Designing a small protein to bind Cas2

How does a small protein grip a surface that mixes exposed backbone, greasy side chains and charged groups? Polar atoms that give up water need new partners, while nonpolar ones need a close fit. This is the problem posed by a site on the CRISPR-associated endoribonuclease Cas2 from the Terrabacteria group.

The target sequence is: MRILVMFDLPIATKAERRAYSDFRKFLVKDGYCMEQFSVYSRITLGRDALASHIARLKDNLPETGSVTVFSMTEKQFEDRMVLLGKARRDHSNDYGAQMTLFF

The starting binder, 76 residues long, is: PPEKKRIILIFANEEAVEGFPAYFIMPGYKKAKVRYFDENGNLLKEETVKLDSEGTLEIEPKDVKNVRSVIIDFQQ

In silico complex, binder last:
């Protein structure tokens, strides 16, 4: 199984940029790999390990923004077609108010 | 965070549905309305879930027969 972490964190202030950097550093330290900007993944060894990874994510969440976490099989990850929602236009690191995922 | 956030899941086939447990963590949101649809867009099931303090939602689309898409509306 694989965990996918997608996040949309504000970066307008210095404090917000530091929180963004700290969350990325946590993900890397906790075994996540960058798939694309603001999208990270890691392998998990079943449902019990998933619960442990989720608990650590919750303990390290930034105070603002959103974090979307979901799991999938390795086949789904390799075959995935992920189209982010397009209700809003032209943002580099941000997911809009709508996100669409194809499996 | 915005007052509302929507996530749409679209599954190509039954295999994709059966392999998908989903875990959403949406800080700042207190509830989610989850709607399940078949391949023709007919509503199969609707539920409203009160989220925990971290905004956690866990769903199992495979438990809804004939599901092919899910619309999740998170609310503050």
């Amino acid at each position: 199984m694989r965990i996918l972490v997608m996040f949309d964190l504000p970066i307008a202030t210095k404090a917000e940029r530091r929180a963004y950097s700290d969350f990325r550093k946590f993900l890397v330290k906790d075994g996540y790999c960058m798939e694309q900007f603001s999208v990270y993944s890691r392998i998990t060894l079943g449902r019990d390990a998933l619960a442990s990874h989720i608990a650590r994510l919750k303990d390290n969440l930034p105070e603002t923004g959103s974090v979307t976490v979901f799991s999938m099989t390795e086949k789904q990850f390799e075959d995935r077609m992920v189209l982010l929602g397009k209700a809003r236009r032209d943002h580099s690191n941000d997911y809009g108010a709508q996100m669409t995922l194809f499996f | 965070p915005p007052e509302k956030k929507r996530i749409i899941l679209i599954f190509a086939n039954e295999e994709a549905v059966e392999g998908f447990p989903a875990y959403f963590i949406m800080p700042g949101y207190k509830k989610a309305k989850v709607r399940y649809f078949d391949e023709n867009g007919n509503l199969l099931k609707e539920e409203t879930v009160k989220l925990d303090s971290e905004g956690t939602l866990e769903i199992e689309p495979k438990d809804v027969k004939n599901v092919r898409s899910v619309i999740i509306d998170f609310q503050q």

Every structure and effect described here comes from a computed prediction, not a measurement. Each design is made from the best so far, called the parent, and compared with it.

How does binding shift, if at all, with M26V+E54D? Both positions lie in binder loops, where M26 touches target S66 and E54 touches target K58. Predicted binding shifts downward, so the starting design stays the parent. The variant cannot be placed reliably on the target, leaving no contacts to explain the loss.

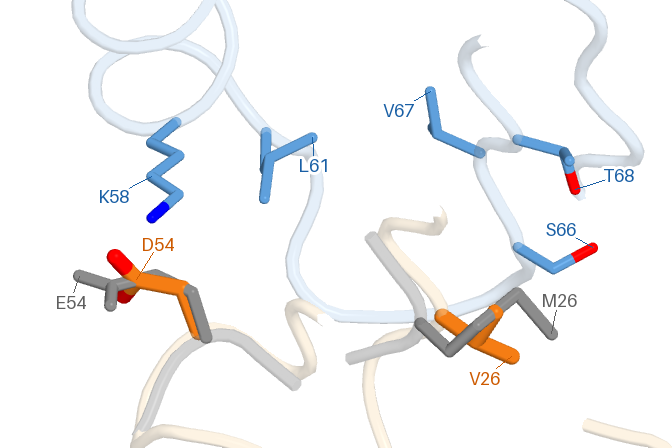
M26V+E54D is shown near target K58, L61, S66, V67 and T68, with old side chains gray, new ones orange and target residues blue. Throughout, dashed lines are the polar contacts of just the one model drawn; the description keeps to bonds found in a majority of the models.

Does binding rise after P21I? In the binder's second strand, P21 rests against target R47, and its backbone hydrogen-bonds to target S71. Yes, predicted binding rises, and this design becomes the parent. I21 keeps the R47 contact and pairs backbone to backbone with S71, while binder F20 gains target F70 and M72. Unlike proline, isoleucine has a backbone NH to donate, which probably helps the strands pair.

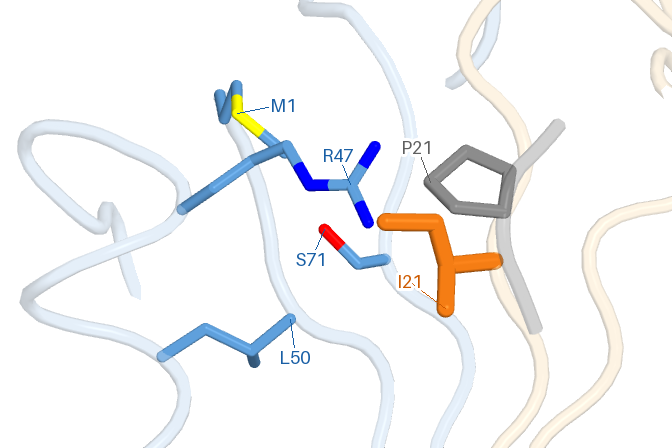
P21I is shown beside target R47, L50 and S71.

Would swapping the parent for F20Y+F24L+E54A improve the binder? Loop residue F20 touches target F70, M72, Q76 and F103, second-strand F24 touches target T68 and F70, and E54 forms a salt bridge with target K58. No, the prediction is a setback. Y20 loses M72 and Q76, L24 loses F70, and A54 scarcely reaches K58. Any of these losses could be responsible.

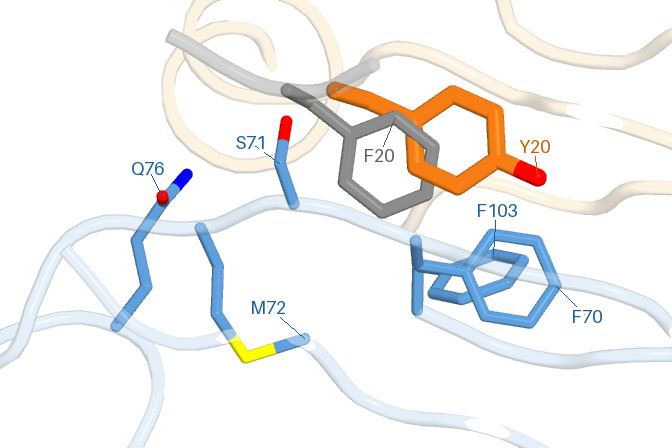
F20Y is shown among target F70, M72, Q76 and F103.

Is I21V likely to make the binder stickier? The parent's I21 touches target R47 and pairs with the backbone of target S71. No, it is predicted to be less sticky. Valine keeps the pairing but touches target L50 instead of R47, and binder E15 leaves target K75. Backbone bonding seems to be only part of the story, with isoleucine's extra carbon perhaps giving a better fit.

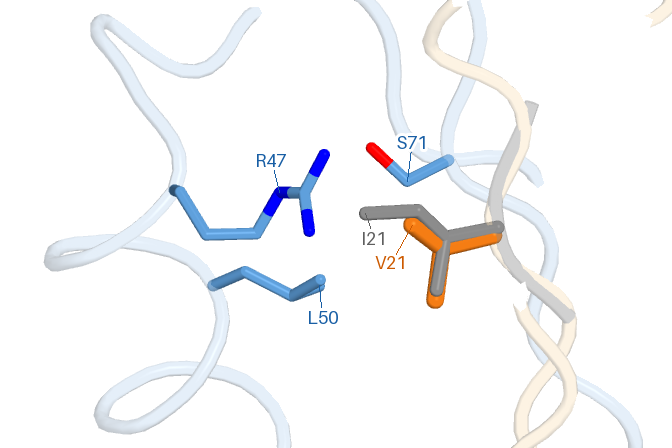
I21V is shown with target R47, L50 and S71.

Does F20K raise, lower or preserve binding? It replaces the ring lying against target F70, M72, Q76 and F103. It lowers predicted binding. Lysine retains only F103, although the binder's helix picks up contacts with Q76 and F103. A charged tip probably suits this largely nonpolar patch poorly.

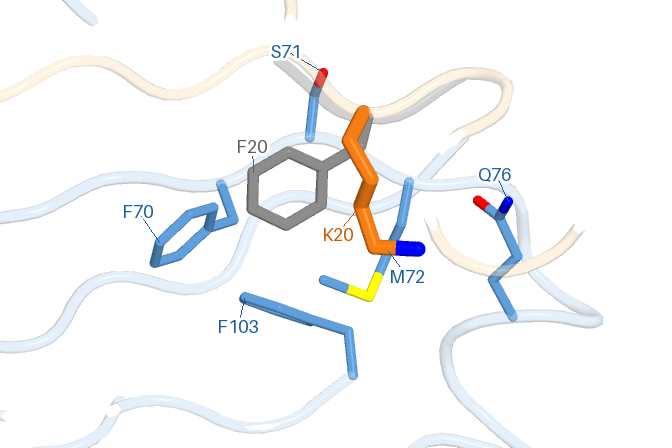
F20K is shown among target F70, M72, Q76 and F103.

Which way, if either, does binding shift with Y23N? In the second strand, Y23 leans on target I54 and pairs with the backbone of target V69. Computed binding shifts upward, and Y23N is carried forward. Asparagine keeps both interactions, and binder E15 loses its contact with target K75. These contacts do not explain the gain, but the aromatic ring appears dispensable.

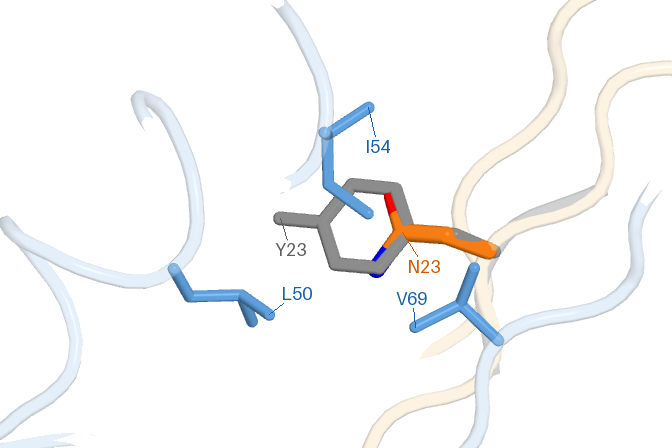
Y23N is shown beside target L50, I54 and V69.

Does binding rise after F20L? In this parent, F20 touches target F70, M72 and F103. No, predicted binding stays about flat, and the parent is kept. Leucine reaches the same residues, while binder A16 gains F103 and binder F24 loses F70. The patch seems to accept an aliphatic side chain about as readily as phenylalanine.

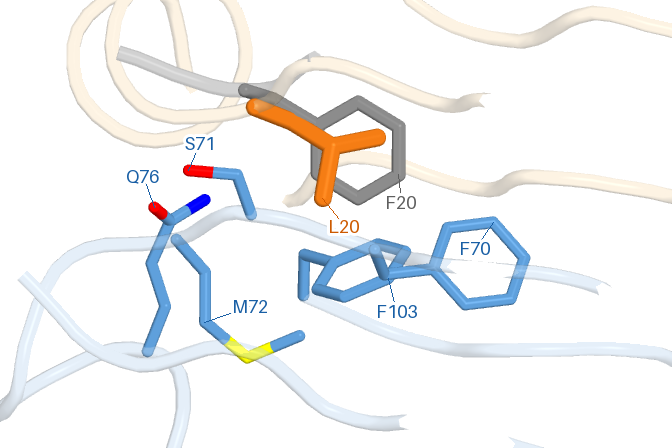
F20L is shown with target F70, M72, Q76 and F103.

Would I10E+E54R improve on the parent? First-strand I10 lies against target T100 and F102 and pairs with the backbone of target L101 and F103, while E54 makes its salt bridge to target K58. No, it is a large predicted setback. E10 keeps the pairing and F102 but loses T100. R54 trades the salt bridge for a hydrogen bond to the K58 backbone. Either a carboxylate beside an aromatic ring or a positive charge beside lysine could be costly, and this design cannot separate them.

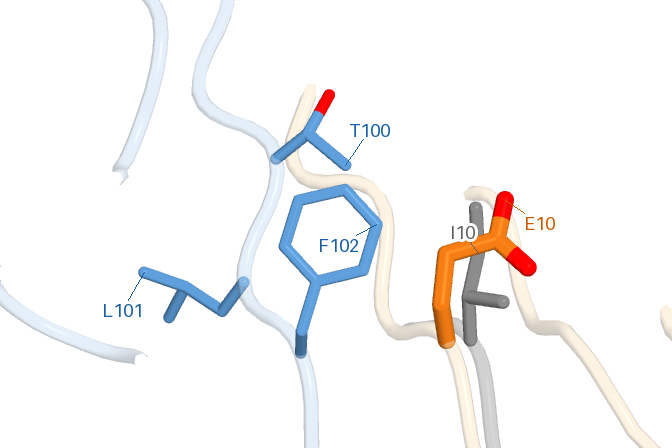
I10E is shown against target T100, L101 and F102.

Is R6Q+A12K+F20L likely to make the binder stickier? First-strand R6 touches target Q98 and pairs with target A97 and M99, loop residue A12 pairs with target F103, and F20 meets target F70, M72 and F103. Yes, it is predicted to be stickier, and it becomes the parent. The backbone pairings persist, Q6 hydrogen-bonds to Q98, and L20 covers the same patch. Since F20L alone changes little, the gain probably involves R6Q, A12K or both.

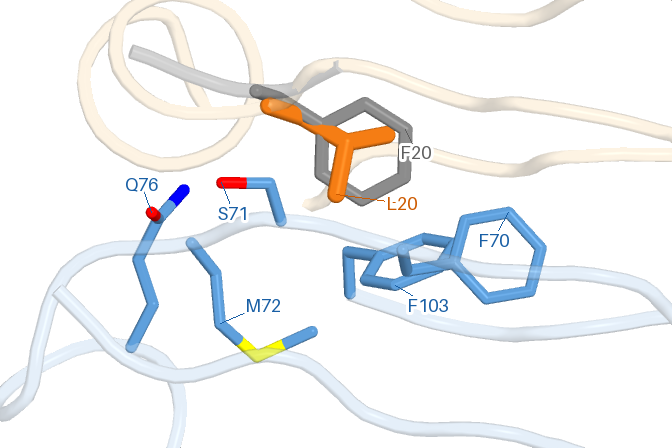
F20L is shown amid target F70, S71, M72, Q76 and F103.

Does L20E raise, lower or preserve binding? The parent's L20 nestles against target F70, M72 and F103. It sharply lowers predicted binding. Glutamate still reaches both rings but loses M72, as tyrosine and lysine do here. Stripping water from a carboxylate without offering it a countercharge is the likely penalty.

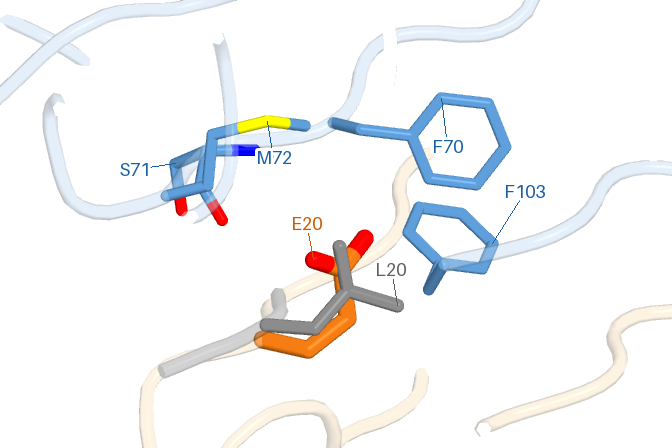
L20E is shown with target F70, S71, M72 and F103.

How does binding shift, if at all, with Q6R+I25Y? Q6 hydrogen-bonds to target Q98, while second-strand I25 touches target K58, L61 and V67 and pairs with the V67 backbone. Modelled binding shifts upward, and both substitutions are kept. The restored R6 touches Q98 and hydrogen-bonds to target Y95. Y25 keeps isoleucine's contacts and adds target V69, and binder K4 now pairs with target A97, though binder I21 and N23 lose target R47 and I54 respectively. The larger ring may fill its site better, but arginine's reach could matter as well.

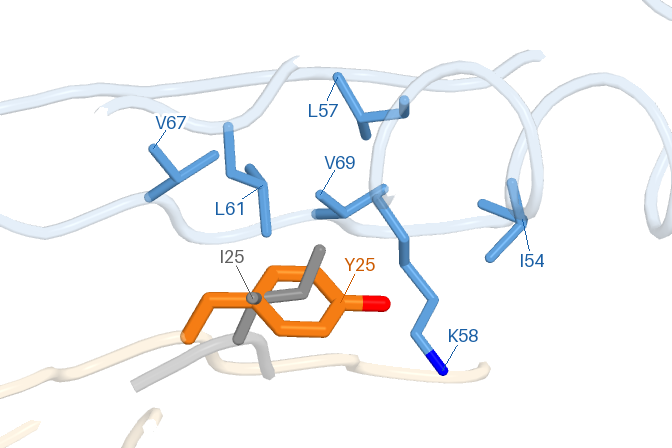
I25Y is shown among target I54, K58, L61, V67 and V69.

Does binding rise after I21E? In this parent, the only steady contact of I21 is its backbone pairing with target S71. No, predicted binding falls steeply. Glutamate keeps the pairing and even adds a salt bridge to target R47, so the contacts do not account for the fall. Perhaps its weaker preference for strands, or the cost of partly burying its charge, outweighs the new bridge.

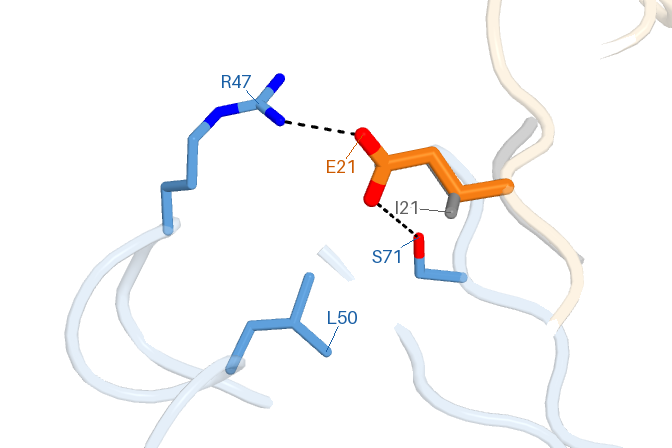
I21E is shown beside target R47, L50 and S71.

Would replacing the parent with E15K+A16N+Y25I be an improvement? In the binder's helix, E15 has no lasting target partner, while A16 touches target F103 and bonds through its backbone to target Q76. Y25 spans target K58, L61, V67 and V69. No, a large setback is predicted. K15 sits near the like charge of target K75, N16 adds a hydrogen bond to the F103 backbone, and the I25 side chain reaches only K58. A salt bridge that the parent makes between binder K12 and target D79 also disappears. Repulsion and lost packing are both plausible causes.

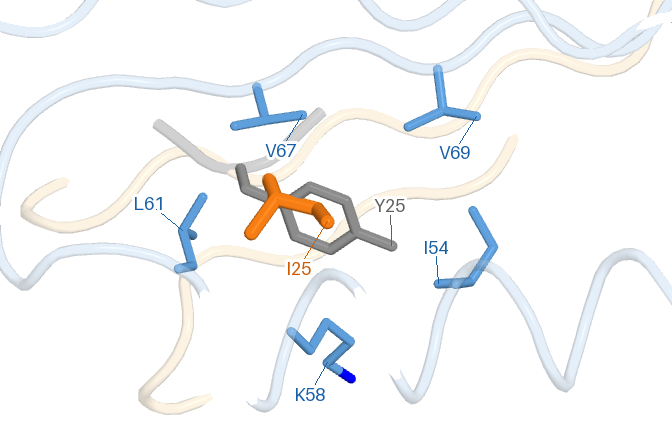
Y25I is shown with target I54, K58, L61, V67 and V69.

Is I10V+A16K+Y25D likely to make the binder stickier? I10 contacts target T100 and F102, A16 contacts target Q76 and F103, and Y25 covers target K58, L61, V67 and V69. No, it is predicted to be far less sticky. No trustworthy bound arrangement emerges, so the new contacts are unknown. Adding charges beside nonpolar surfaces may be the trouble, though no single substitution can be blamed.

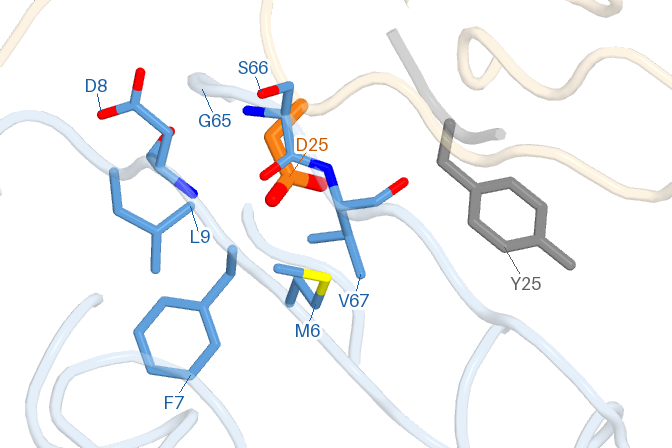
Y25D is laid onto the parent's pose, with target D8, G65, S66 and V67 among the residues drawn.

Does E3Y+I7V+G19H raise, lower or preserve binding? Loop residue E3 touches target G96, first-strand I7 touches target M99, and helical G19 just grazes target S71, M72, T73 and Q76. It greatly lowers computed binding. Y3 finds no steady partner, V7 keeps M99, and H19 meets T73. These modest changes do not clearly explain so large a drop, although histidine might crowd a spot that suits glycine.

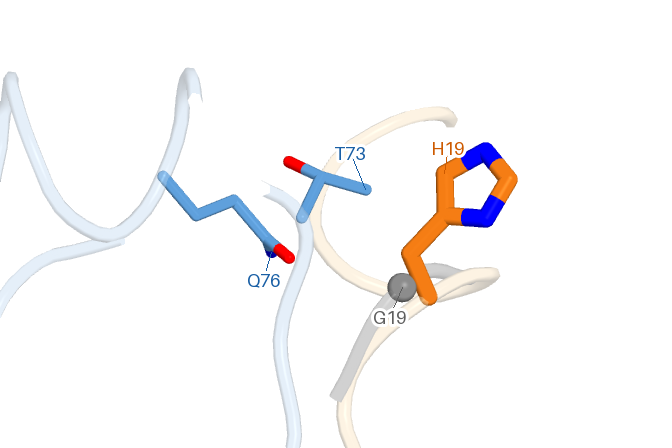
G19H is shown next to target T73 and Q76.

Which way, if either, does binding shift with I8T+A22G? First-strand I8 touches target Q98 and T100 and pairs with target M99 and L101, while second-strand A22 touches target F70. Predicted binding shifts far downward. T8 keeps the pairing and T100 but loses Q98, and G22 hardly reaches F70. Binder K4 also loses its pairing with target A97. Both substitutions remove nonpolar surface, and glycine may loosen its strand, so either could contribute.

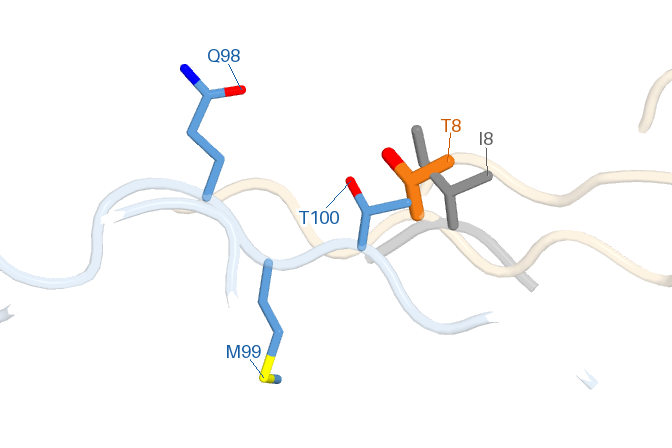
I8T is shown against target Q98, M99 and T100.

The best design overall is the one produced by Q6R+I25Y. It differs from the start by A12K+F20L+P21I+Y23N+I25Y, and it is predicted to bind far better, with a confidently modelled interface.

Its sequence is: PPEKKRIILIFKNEEAVEGLIANFYMPGYKKAKVRYFDENGNLLKEETVKLDSEGTLEIEPKDVKNVRSVIIDFQQ

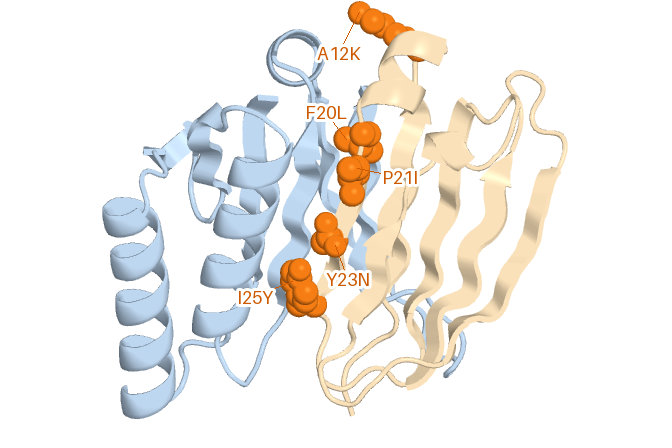
The whole final complex is shown with the target pale blue, the binder pale orange and the side chains that differ from the start as orange spheres.

What, then, does this target want? The predictions favor a binder that pairs its backbone with two target strands. Binder positions 4 to 12 run along target G96 to F103, and binder positions 21, 23 and 25 pair with target S71, V69 and V67.

On that framework, they favor leucine or phenylalanine at binder position 20, against target F70, M72 and F103. Isoleucine does better than proline, valine or glutamate at 21, and asparagine does better than tyrosine at 23. Evidence from combined substitutions, which is less certain, supports isoleucines at 8 and 10, alanines at 16 and 22, and aromatic rings at 24 and 25. The best design also sets binder R6 against target Y95 and binder K12 against target D79.

The predictions disfavor charge at binder positions 20 and 21, even where a salt bridge forms. More tentatively, they argue against acids at 10 and 25, a positive charge near target K75, and trimming the nonpolar side chains that line the paired strands.